The starting design, a 94-residue minibinder, sat with its strands and a helix against helices and long loops of the target, a tRNA (adenine(22)-N(1))-methyltransferase from Lachnospiraceae.

Target sequence: MLLSDRMRAVSELVQPCKSIADIGCDHGYVAMELVRSKVCRHVIAMDINSGPLDRAKQNIVEYDMQDYIQTRLSDGVSALQAGEVEGIICAGMGGRLILSILEQGRDLISGMKQVVLQPQSELAEVRNYLRKKGFLIDKEDLVYEDGKYYPMMRALPGAFGRLEWQIGGNLEQKCKKSGVYRNGIPAYRQPFAISEISREEVQRLTRVQDTYGPCLLTMAHPILKRYLLWQKANLERIRENLLCQKQMTDRQQQRVEELDERLSDIVFCLYCYFK

Starting design: MSILDLEEGIFFVEVIHIDGDLVLIVAKYDEETGDLDVLAVRFSEDDEDAEPKEYLFVVDEDGVYHLNPDMDVDEKLANALRPIVDYIREELGL

Here is the predicted structure of the unmutated complex.
């Protein structure tokens, strides 16, 4: 069974689970890979159109996986019941469609363990939605295939509102438990020398993380570095061409300002994450 | 000076929302104790002129400890650290 690099990377983001739904299943190959690799015990391959589902059914039968993969006609997640699957996959979709699926299925999805997304557009808007709705983006990948860059992410719904972890107390309790004292004083001190973190700096960080990927930046992903360097050179050329004009319109001047912000953000990312 | 020009040993920076507030999470690993030191800086959605609140946590295998004795424990923020800590430990091979 042959997967593209993009679809293999999508399947590799999936955290092992009992059951998952593949939304917009295409030919069913991601579903079959998850079963073959034993990442998932059961997969529901879903699509809004019967044509793609019929092709997926044929492939599932050809690979003898009908005991593990079922097909279902569905508009997004509308045919799923609460607790039926532990997660969803939305790959190869425009970002606005992904946002629509996430919002319409919000109550259902909030009870799941993971969502795996490969948006083809509106990456920053998708990441912003995830952050504002309490998802943690905990894993990302970036694939360069056929001249295009394909970012993808795993997000954990409801990560920041669950009481799954006991609060151990305060410094005094920690030091009593661990025995960590220095000269009779608790040894834990302010471990950070950070001063004066402004709202504007955090908003800039949020913007670059939404645009380029918080996990991709943190891991200094080499394909992201390639993309940032290429984009920097491209935007510099466009900016130079605009500045060579003898007289710029108000719209052209606004474009230069937008390019300056984008270039500043790229330089920030390269300096801070890719030293 | 960028917030990512922080002191040596910082390996995680994340921005989250809690009750609409923007929260910066910065973590580093303490090799002497094996604990994670976590700074959370929370910016009020309702009052942009308010100074941000800084929370310092230490995280070990048993739980999360709030290091500022004069502050009430922010239980929602403390519990939000768990998935972040799980992610960090996976990346470090811990």

All structures and binding effects described here were inferred by computation, not observed experimentally.

The binder's Val15, Leu22, Leu24 and Phe43 gathered around target Val202, while its Val26 and Leu39 covered target Phe192. Its fifth strand paired with the backbone of a target loop at Gly168 and Gly169, and nearby acidic side chains met target Lys174 and Lys177. Each new design was compared with its parent, the best design up to that point.

V64S, in the fifth strand, ranked worse than the parent. Valine had rested against target Trp165 and shared a backbone hydrogen bond with Gly168, whereas serine met Gln166 in a shifted pose. Serine offers less hydrophobic surface and favors strands less, which may have loosened the pairing.

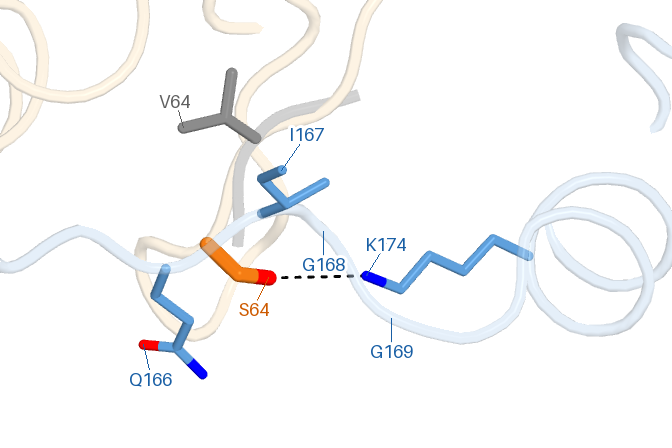
V64S near target Gln166 and Gly168, with the old binder laid onto the new pose, the old side chain gray, the new one orange and target residues blue. These views use one predicted model apiece and draw its polar contacts as dashes; the description keeps to bonds found in a majority of the models.

L67F, in the loop after that strand, was expected to hurt binding. Leucine had lain against target Leu171 and Tyr188; phenylalanine contacted Ile167 instead, and the binder moved, giving up contacts with target Pro191. The rigid ring probably fitted the leucine's space poorly.

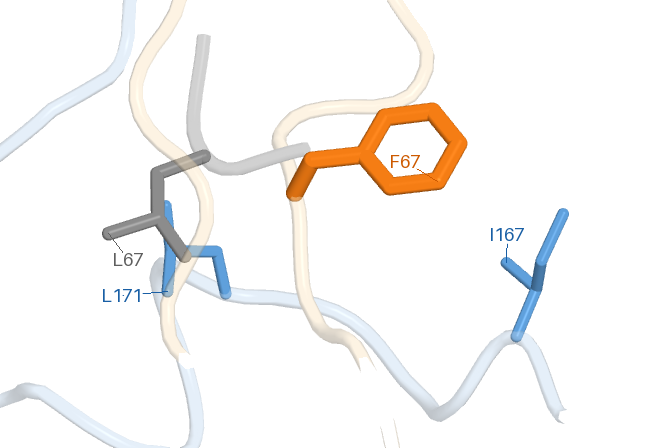
L67F beside target Ile167 and Leu171, with the old binder overlaid on the new pose.

With L22V, in the second strand, the design was less likely to bind, by the model. Leucine had made good contact with target Val202, which the shorter valine only grazed. Reach seemed to matter on this hydrophobic patch, and the starting design remained the parent.

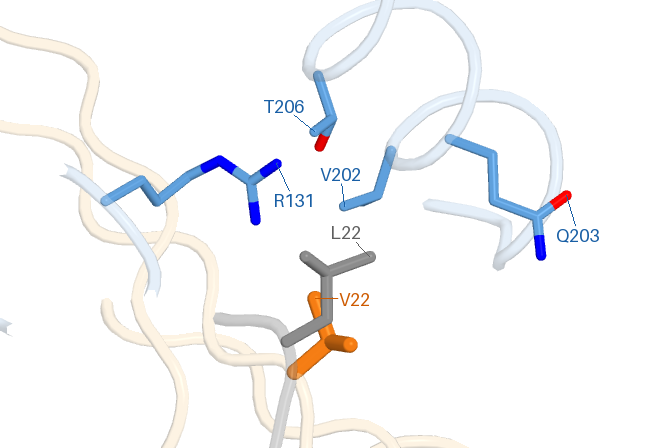
L22V with target Val202, Gln203 and Thr206.

H17E in the first strand and P83I in the helix were together predicted to be advantageous. Histidine had hydrogen-bonded to target Arg131, while glutamate formed salt bridges with Arg131 and Lys132, a natural match for that basic patch. Ile83 kept the proline's contacts with target Leu136 and Ala159 but not Phe160, and removing a proline may have steadied the helix. The pose also shifted, bringing the first strand's backbone into a hydrogen bond with target Thr218. Neither mutation was tested alone, and both were carried forward.

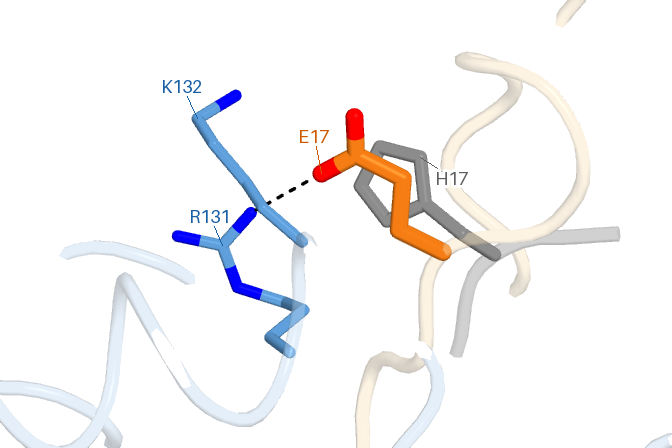
H17E with target Arg131 and Lys132.

V15K, in the first strand, ranked far worse. Valine had nestled among target Val202, Leu205 and Gln209, with its backbone bonded to Gln209. The lysine design could not be placed reliably, so there were no new contacts to read, but a long, charged side chain plausibly disrupted this largely hydrophobic site.

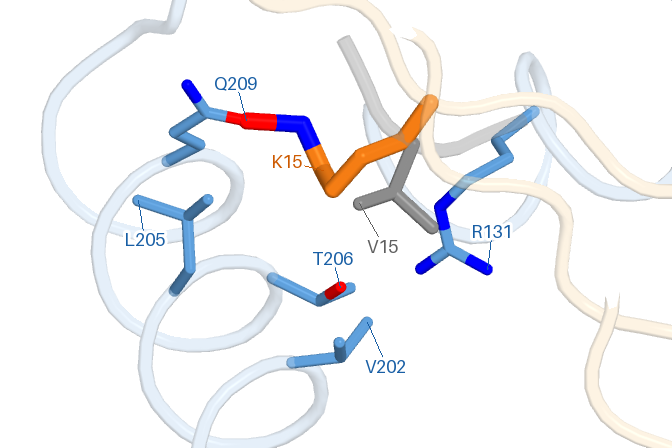
V15K with target Val202, Leu205 and Gln209.

The pair E17V and S44Y was predicted to be damaging. Val17 still touched target Arg131 and Lys132 but could not form salt bridges, while Tyr44, in a loop, retained the serine's backbone hydrogen bond to target Arg199. The pose moved, and the first strand lost its bonds to target Thr218 and Gln209. The missing charge was a likely cause, though this design could not separate the mutations.

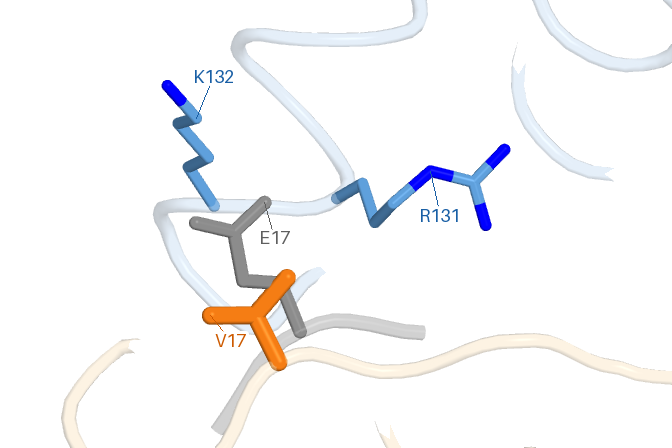
E17V beside target Arg131 and Lys132.

E17I, on its own, ranked worse. Isoleucine likewise stayed against target Arg131 and Lys132 without the salt bridges, and the bond to target Thr218 disappeared. This suggested that position 17 needed to complement the patch's charge as well as cover it, and Glu17 stayed.

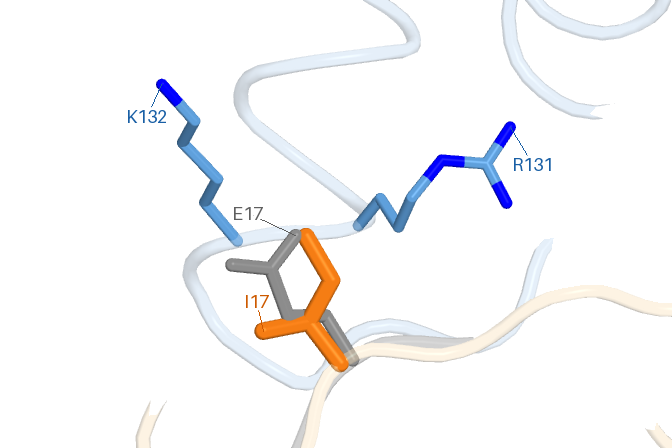
E17I next to target Arg131 and Lys132.

E14R, in the first strand, was expected to help. Arginine preserved the glutamate's contact with target Pro214 and added a hydrogen bond to the backbone of Ile137. Its length and its ability to donate hydrogen bonds probably let it use a carbonyl that glutamate could not. This design became the parent.

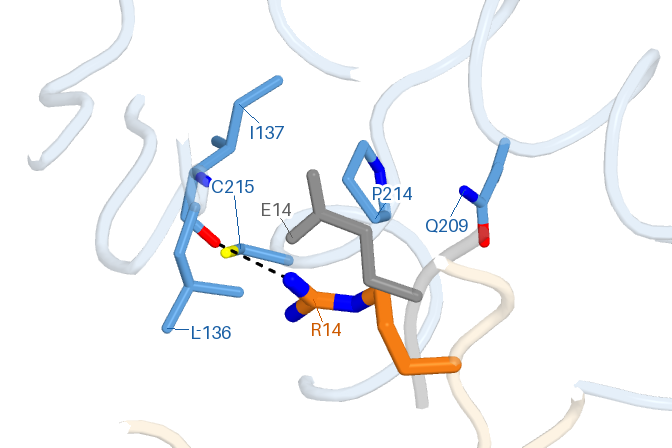
E14R with target Leu136, Ile137 and Pro214.

A27E, in the second strand, made the design more likely to bind, by the model. Alanine had only brushed target Phe192, and glutamate found no consistent partner. Contacts near the binder's N terminus rearranged, with both gains and losses, but offered no clear explanation. Glu27 was carried forward.

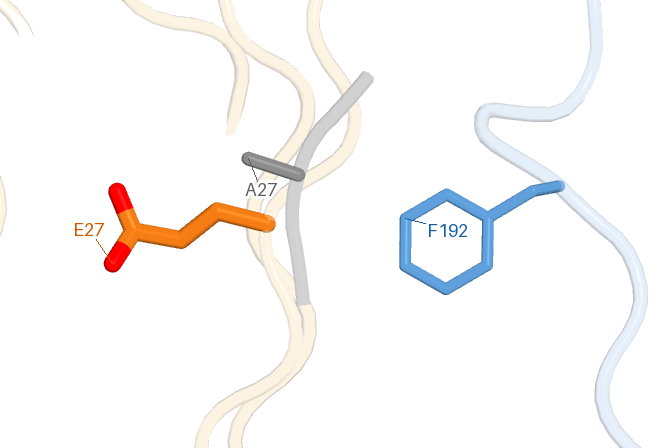
A27E near target Phe192.

Combining I16V in the first strand with L81V in the helix gave a design that ranked worse. Position 16 was marginal before and after, skimming target Leu136. Leu81, however, had leaned on target Trp165, and valine lost that contact. Shortening residue 81 was the more obvious suspect, although it was not tested separately.

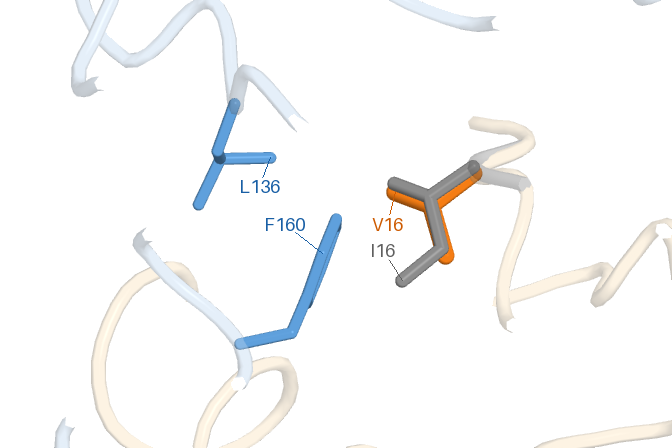
I16V with target Leu136 and Phe160.

V38F, in the third strand, was predicted to be severely damaging. Valine had made no lasting contact with the target, and phenylalanine scarcely reached target Phe192. Yet the pose changed, and the first strand lost contacts with target Phe192, Thr218 and Met219. The bulky ring may have acted indirectly by disturbing the binder's own packing.

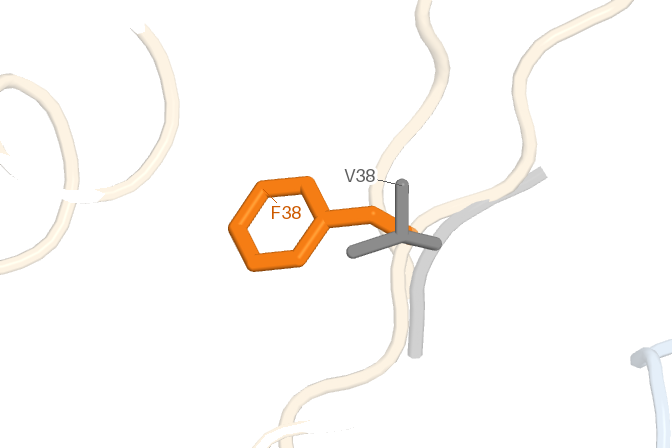
V38F, with the old binder laid onto the new pose and no target residue close enough to draw.

L6F in the N-terminal loop and V85I in the helix were predicted to be tolerated, ranking about level with the parent. Residue 6 traded target Ile194 for Pro191, and residue 85 lost its hold on target Trp165. Gains and losses may have balanced, and neither mutation was kept.

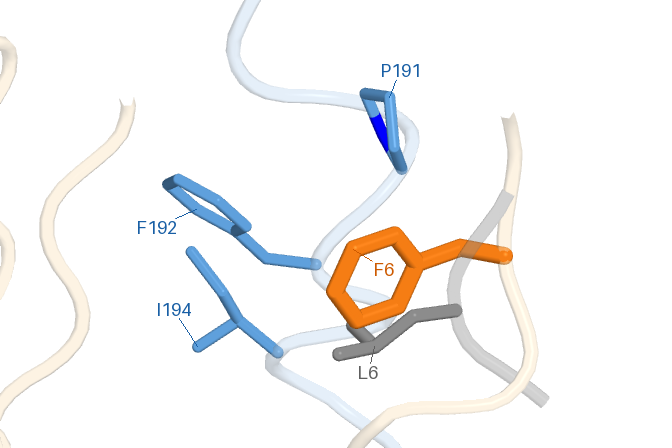
L6F with target Pro191, Phe192 and Ile194.

D30E, in the second strand, was expected neither to help nor to hurt. Aspartate had formed a salt bridge with target Arg189, which the longer glutamate met only faintly. That bridge appeared dispensable, perhaps because the binder's Asp35 and Asp37 also paired with this arginine. The parent was retained.

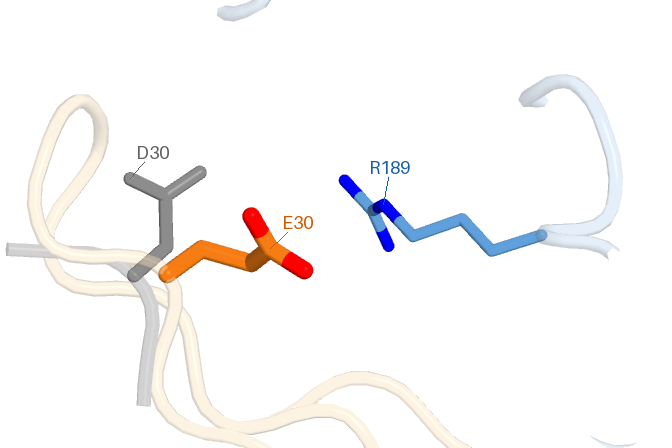
D30E beside target Arg189.

Y65W, in the fifth strand, ranked about the same and was not adopted. Tyrosine had lain along target Gly169, Gln173 and Lys174, whereas tryptophan made only glancing contact with Ile167 and Gly168. The tyrosine's particular contacts therefore seemed not to be essential.

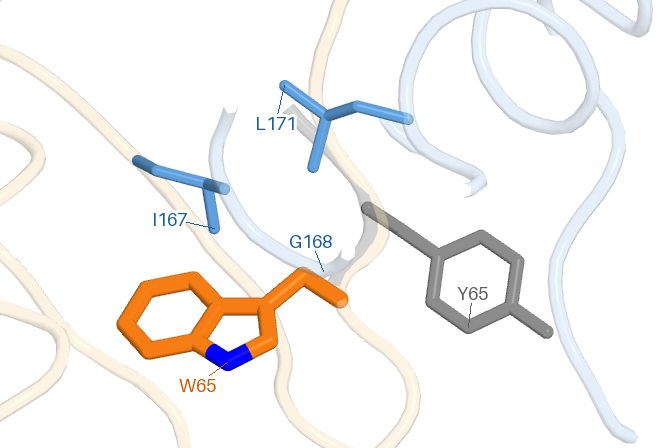
Y65W near target Ile167, Gly168 and Leu171, with the old binder overlaid on the new pose.

D35Y in the third strand, together with A78I in the helix, was expected to hurt. Aspartate had formed salt bridges with target Lys174 and Arg189 and a hydrogen bond with Tyr188; tyrosine kept just a light touch on Arg189. Residue 78 exchanged a marginal contact with target Trp165 for another with Cys175. Loss of the polar network was the likelier cause, though the pairing left that unproven.

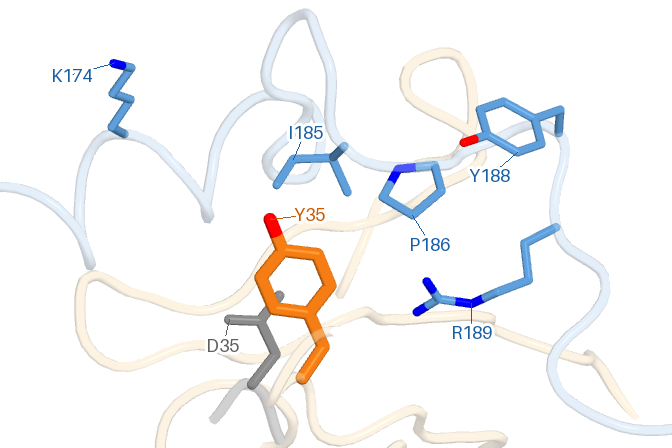
D35Y with target Lys174, Tyr188 and Arg189.

The best design overall was thus the one produced by A27E, which also carried E14R, H17E and P83I. It ranked far better than the start, and its interface was predicted with confidence.

Final design: MSILDLEEGIFFVRVIEIDGDLVLIVEKYDEETGDLDVLAVRFSEDDEDAEPKEYLFVVDEDGVYHLNPDMDVDEKLANALRIIVDYIREELGL

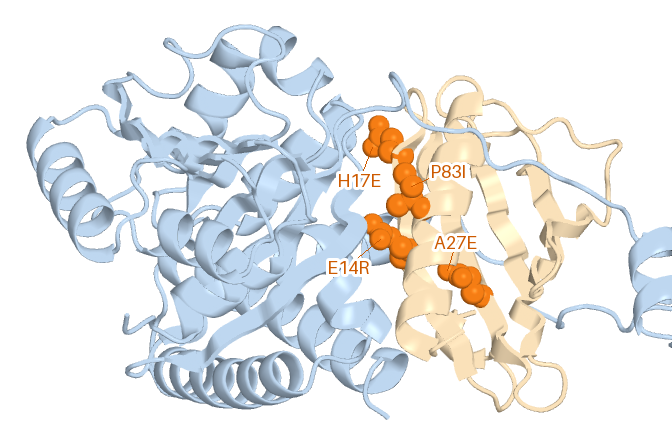
The final complex, with the target pale blue, the binder pale orange and the side chains changed by E14R, H17E, A27E and P83I as orange spheres.

Taken together, the predictions favored a binder that covered the target's hydrophobic patches and matched the basic residues around them. On the binder, that meant nonpolar Val15 and a full-length Leu22 against target Val202, Val64 and probably Leu81 against target Trp165, and Leu67 beside target Leu171. Binder Leu24, Val26, Leu39 and Phe43 supplied further hydrophobic contact but were never varied, and Ile83 was favored only as part of a pair. Among polar positions, the predictions favored an acid at 17 for target Arg131 and Lys132, a long hydrogen-bond donor at 14 for the backbone of target Ile137, probably aspartate at 35 for target Lys174 and Arg189, and, for unclear reasons, glutamate at 27. Binder positions 6, 30, 65 and 85 tolerated the similar side chains tried. The predictions argued against a charge at 15, a hydrophobic residue at 17, smaller side chains at 22 or 64, and a bulky ring at 38 or 67.